# Reshaping a minibinder's interface with YwiB

The target is YwiB, a beta-barrel protein from Eubacteriales, possibly represented here by a single domain. Its binding site spans several strands and their connecting loops, mixing polar side chains with hydrophobic patches.

Target sequence: MTKENGGQAPHREEPERAGRPGGAVHKKRKLRLTVKGVQRGFGQEEVSEITTFADYFMKNEKHYIFYSETTEEGRTLKNRLTVSPDVVELKKSGCGDSLLRFREGHSETCVYQSPAGALEMVSDTRRIKMHAGEDLLRLTLEYSFYMSGMLVSDYHLTVEGKPVPEETE

Starting minibinder, 82 residues: MLILSPEEVKKIDPEDLKKIEEALKSFAEYFGDLEFRNSEGQVVYRASGILELDGKFLAIAGILDKDGKVLRLAILEIEPPN

All structures and binding effects here are model predictions, and experiments might disagree. Each design was made from, and compared with, the best one so far, called the reference. Substitutions always refer to the binder.

## The second helix and the loop after it

The first design combined L34F, at a loop leucine touching the target's Val35 and Ile50, with A61M, at a strand alanine against its Phe42 and Met150. Predicted affinity fell. The phenylalanine met target Lys92, the methionine traded target Met150 for Val152, and binder Glu35 lost its backbone hydrogen bond to target Ser48. The added bulk may have displaced the loop.

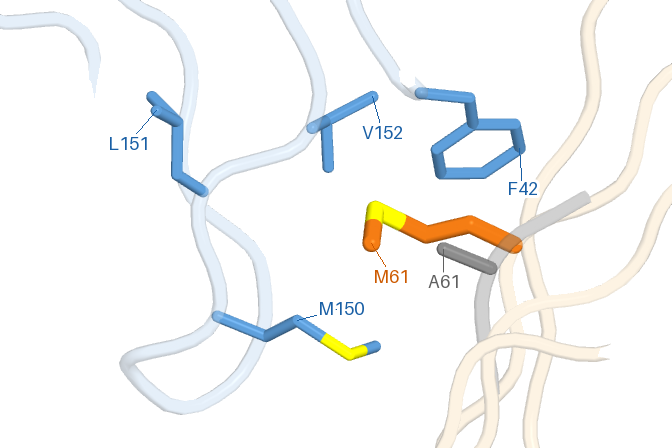
A61M near target Phe42, Met150 and Val152, with the old side chain gray, the new one orange and target residues blue. Dashes in these pictures mark polar contacts in a single prediction; some don't hold up in repeat predictions, and the text doesn't count them.

L34E changed the same leucine, alongside Y30F at a helix tyrosine that lay against the target's Gly96, Asp97, Ser98 and Tyr112 and hydrogen-bonded to the Asp97 backbone. The design ranked about the same. The phenylalanine moved to target Lys3 and the glutamate sat near the like-charged target Glu69, suggesting that neither original side chain was essential.

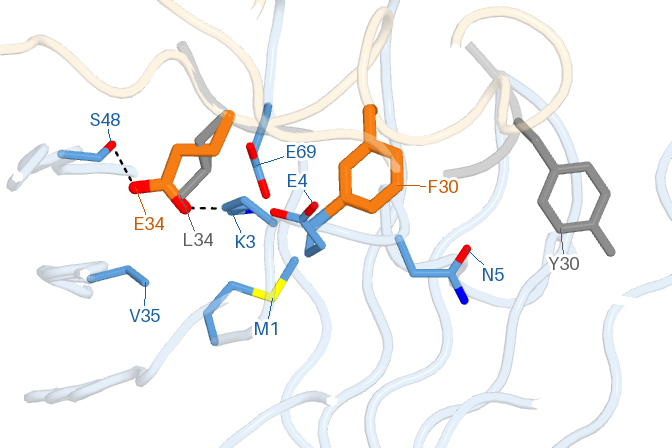
Y30F and L34E near target Lys3, Val35 and Glu69, with the old binder laid onto the new pose.

Y30N replaced that tyrosine again, while I78N altered a loop residue grazing target Ser148. Predicted affinity was essentially unchanged. Binder Asn30 touched only target Tyr112 and Asn78 remained peripheral, though new hydrogen bonds elsewhere may have compensated.

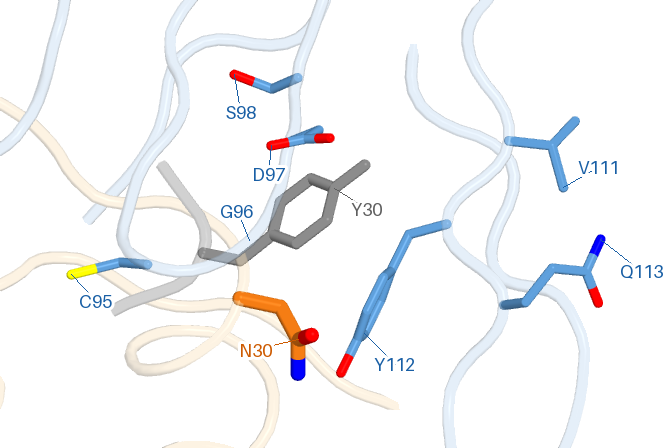
Y30N beside target Gly96, Asp97, Ser98 and Tyr112.

Next, L34Q was paired with S26F, at a helix serine that touched target Pro115 and bonded through its backbone to target Tyr112. This design was predicted to bind more tightly and became the reference. The new ring lay against both residues, while the glutamine hydrogen-bonded to target Ser48 and, through its backbone, Glu69. Aromatic packing, a better polar match or both could have helped.

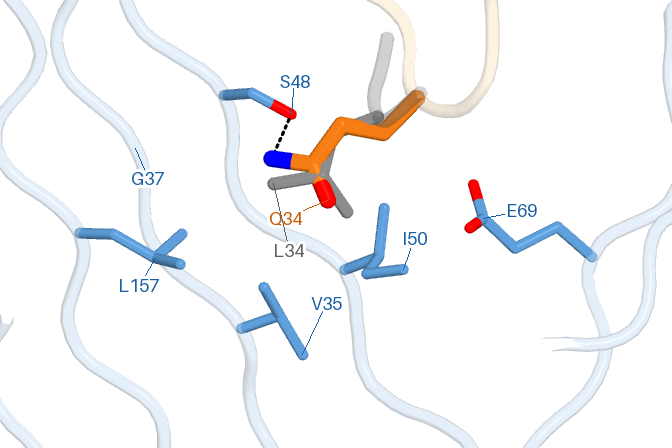
L34Q among target Val35, Ser48, Ile50 and Glu69.

## The strands and their neighboring loops

G32W changed a loop glycine skimming target Leu77, V44K a loop valine against target Glu46, and I63Q a strand isoleucine against target Phe42 and Gln44. Predicted affinity fell sharply. No reliable pose emerged, so crowding by the tryptophan was only one possible cause.

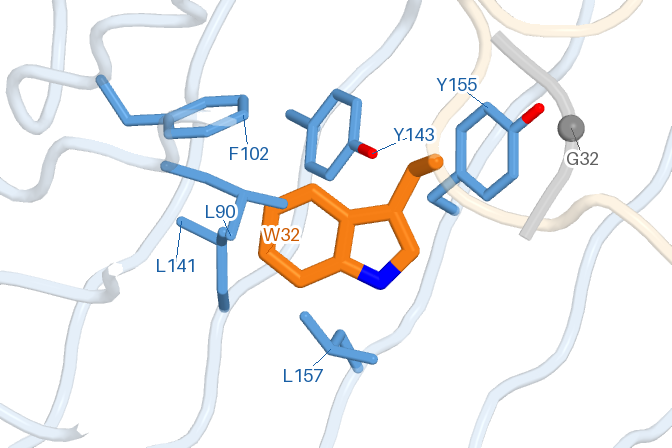
G32W near target Leu90, Phe102 and Tyr155, with the variant laid onto the earlier pose.

F27L shrank a helix residue touching the target's Tyr112 and Met121. With it, R46F replaced a strand arginine that lay along target Gln39, Arg40 and Gly41, hydrogen-bonded to the Gly41 and Gln44 backbones, and formed a salt bridge with Glu46. The pair ranked far worse. Its placement was uncertain, but phenylalanine could not have supplied those polar bonds.

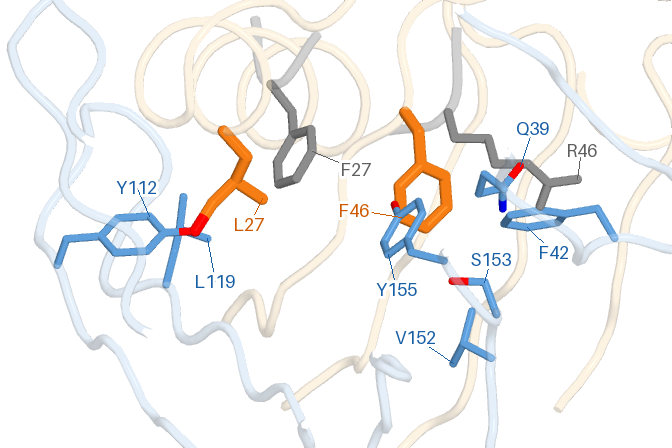
R46F and F27L with target Gln39, Phe42, Tyr112 and Leu119.

R37M altered a loop residue paired backbone to backbone with target Val47, S39A one brushing target Glu45, and R72E a strand residue against target Gln44. Predicted binding was much weaker, again without a trustworthy pose. Removing two positive charges and adding a negative one may have been unfavorable near the target's glutamates.

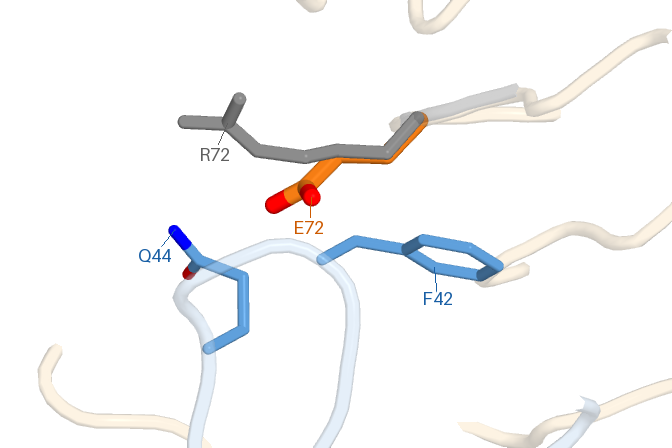
R72E near target Phe42 and Gln44, with the variant laid onto the earlier pose.

R37K and R46M revisited two of those arginines, joined by S48P at a strand serine touching target Met147. Predicted affinity dropped steeply. The pose shifted, with the lysine keeping its backbone pairing and the proline reaching target Leu119 and Met121. The methionine packed against target Gln39, Phe42 and Val152 but made none of the arginine's polar bonds, a plausible cost.

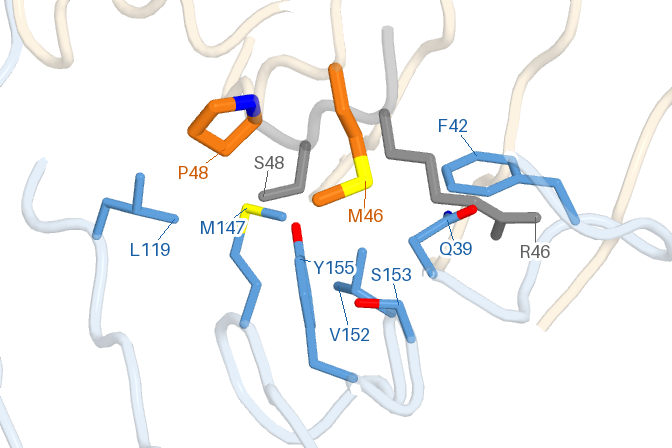
R46M and S48P with target Gln39, Phe42, Leu119 and Met147.

E35A removed a loop charge near target Glu72, at a residue whose backbone bonded to target Ser48, while P81M changed a proline with no lasting target contact. The design ranked far worse. The backbone bond survived and the methionine reached target Ala118, although binder Arg46 slipped off target Arg40. These contacts did not explain so large a decline.

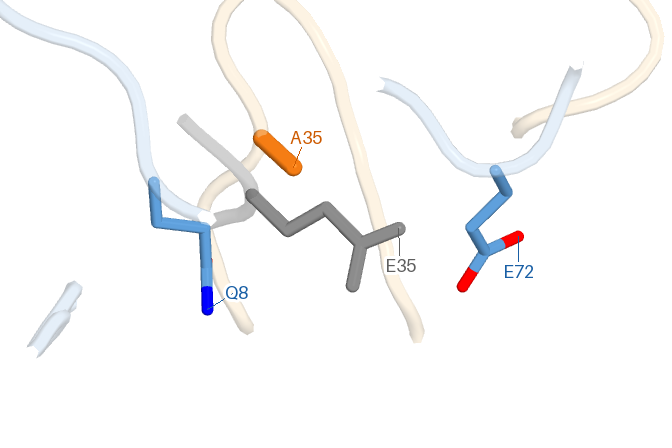
E35A with target Gln8 and Glu72.

R46Q replaced the salt-bridging arginine, and L76A shortened a strand leucine against target Met150. This pair was predicted to bind far more weakly. The alanine still touched Met150, and the glutamine hydrogen-bonded to target Gln39, Ser153 and Tyr155. Those bonds apparently could not offset the lost arginine network, the smaller leucine replacement, or both.

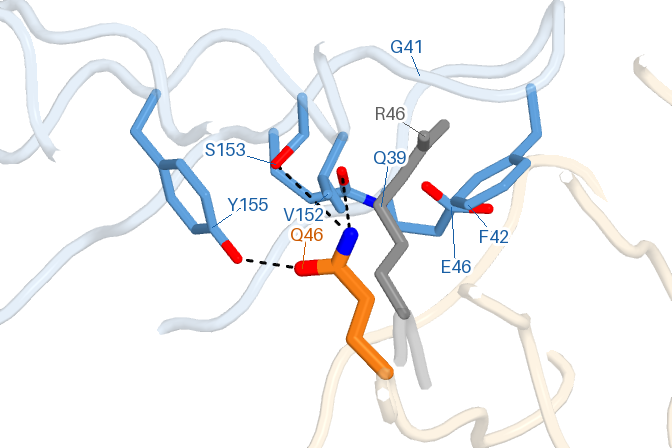
R46Q among target Gln39, Glu46, Ser153 and Tyr155.

## The long loop and the second strand

D33S removed a loop charge near target Glu69, Q34P replaced the glutamine bonded to target Ser48 and Glu69, and S48P again changed the serine against target Met147. Predicted affinity rose, making this the reference. Binder Ser33 and Pro34 made little contact, but Pro48 nestled against target Leu119, Met121 and Met147. Less repulsion, a stiffer loop and hydrophobic packing could all have contributed. Unlike the earlier S48P design, this one retained both arginines, at 37 and 46.

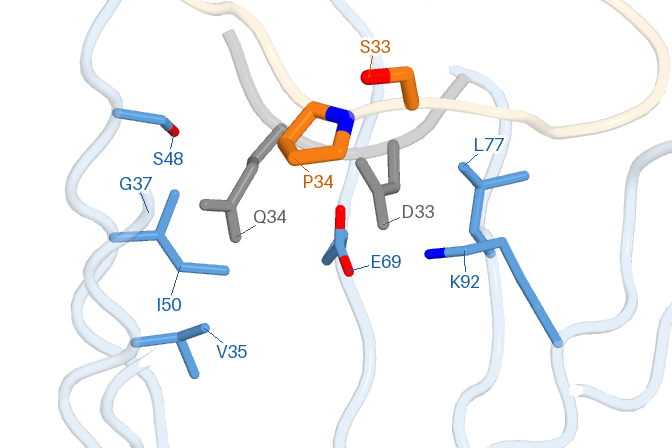
Q34P and D33S near target Ser48, Glu69 and Lys92.

F31V trimmed a helix residue against target Tyr112, and R46V removed the arginine bridging to target Glu46. The result ranked worse. Binder Val31 still reached Tyr112, but Val46 touched only target Gln39, again suggesting that the polar network mattered.

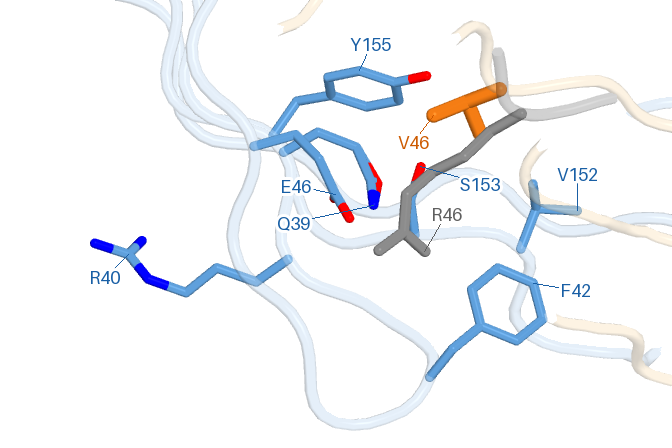
R46V near target Gln39, Arg40 and Glu46.

M1N changed the terminal methionine on target Met150, and F36V a loop phenylalanine spanning target Gly37 to Gln39 and Glu46 to Ser48. Predicted affinity held about steady. The asparagine barely reached Met150, while the valine kept Gln39, Glu46 and Ser48, perhaps the part of the patch that sufficed.

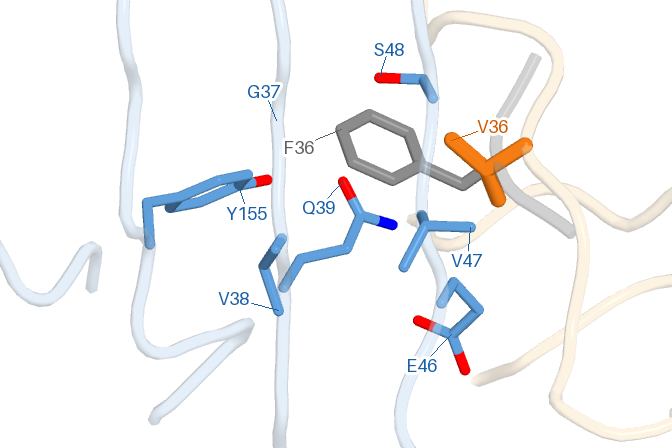
F36V beside target Gln39, Glu46 and Ser48.

## Around the target's Tyr112 and Glu46

F31I changed the ring against target Tyr112, V44D the valine against target Glu46, and N82S the terminal residue grazing target Ala118. Predicted affinity fell a long way. The isoleucine kept Tyr112 and gained a backbone bond to target Ser98, the serine stayed marginal, and the aspartate scarcely touched Glu46. Repulsion between the acids or loss of the ring may have been responsible.

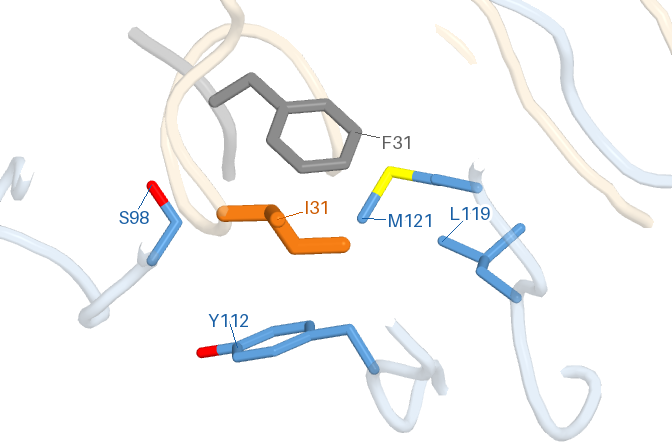
F31I near target Ser98, Tyr112 and Met121.

F36Q and R46I together replaced the two residues lying broadly across target Gln39 and Glu46. The design ranked far worse. The glutamine hydrogen-bonded to Gln39 and the isoleucine touched both residues, but the salt bridge and the arginine's hydrogen bonds were gone, probably a major reason.

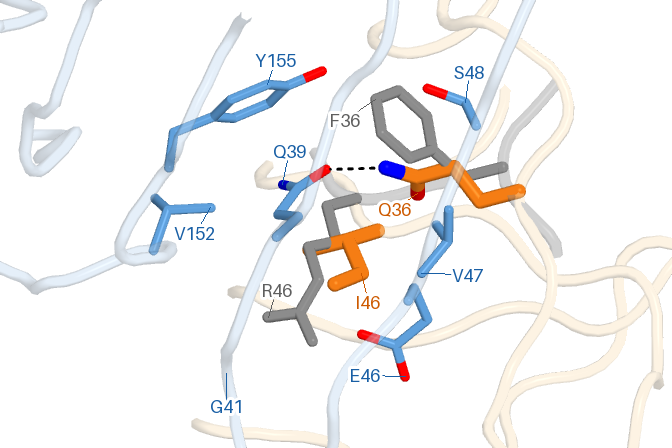
R46I and F36Q around target Gln39, Glu46 and Val47.

R37W changed the arginine whose backbone paired with target Val47, and F57L a strand residue without steady target contact. Binding was predicted to be weaker. The pairing persisted and the leucine stayed clear of the target, so the contacts offered no explanation.

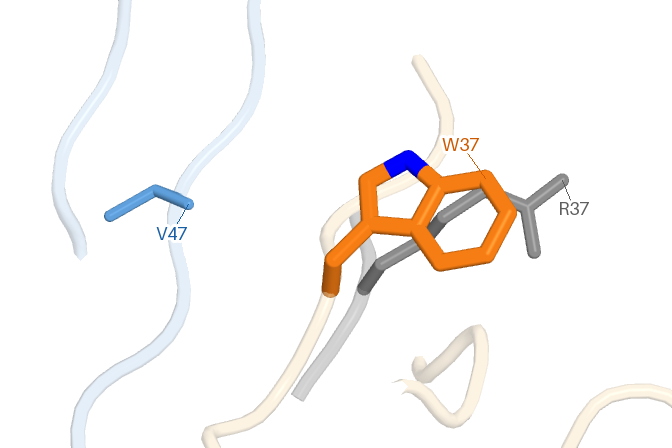
R37W beside target Val47.

V44H replaced the valine against target Glu46, while L76K changed the leucine touching target Ser148 and Met150. Predicted affinity rose, and both substitutions were kept. The histidine hydrogen-bonded to target Gln44 and Glu46 and, through its backbone, Gln39. The lysine preserved the leucine's contacts and bonded to the Ser148 backbone. Both seemingly added polar bonds without giving up packing, though their effects were not separated.

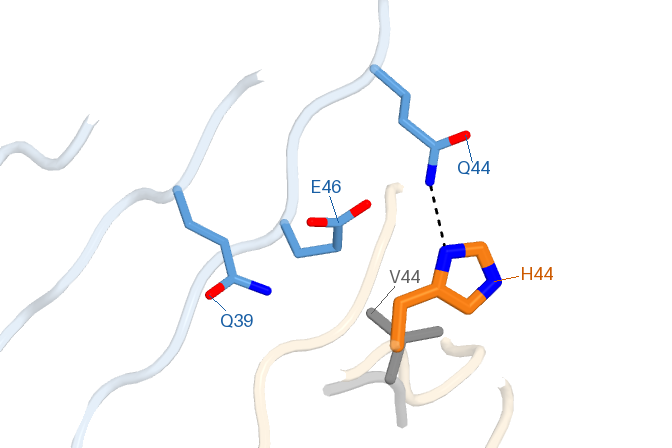
V44H with target Gln39, Gln44 and Glu46.

## The interface as a whole

That design was the best overall and ranked far better than the start, with a confidently predicted interface. It carried S26F, D33S, L34P, V44H, S48P and L76K.

Final sequence: MLILSPEEVKKIDPEDLKKIEEALKFFAEYFGSPEFRNSEGQVHYRAPGILELDGKFLAIAGILDKDGKVLRLAIKEIEPPN

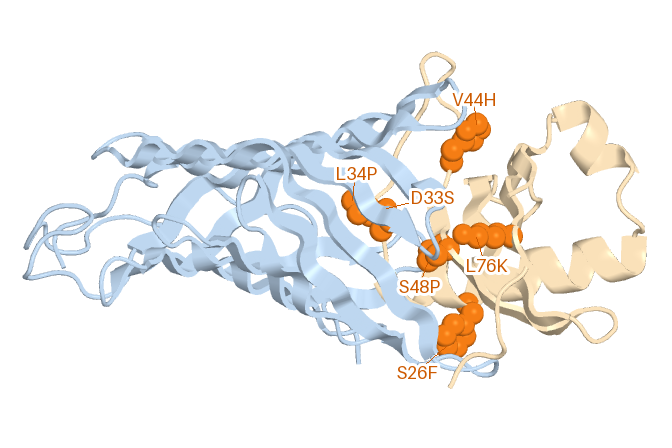
The final complex, with the target pale blue, the binder pale orange and side chains that differ from the start as orange spheres.

The predictions favored polar partners for the target's Gln39 to Glu46 stretch, above all binder Arg46, alongside His44. Every design replacing that arginine ranked worse, although each carried other substitutions. Backbone bonds from binder positions 35 and 37 held the neighboring target Ser48 and Val47.

On the hydrophobic side, the favored binder had phenylalanines at 26, 27 and 31 around target Tyr112 and Pro115, and proline at 48 against target Leu119, Met121 and Met147. Lysine at 76 offered both packing and a hydrogen bond, and a neutral residue at 33 avoided repelling target Glu69. Binder positions 30 and 36 tolerated some smaller side chains.

The predictions argued against losing binder Arg46 and, more tentatively, against replacing its Arg37 or Phe31, adding bulk at 32 or 34, or placing aspartate or lysine at 44.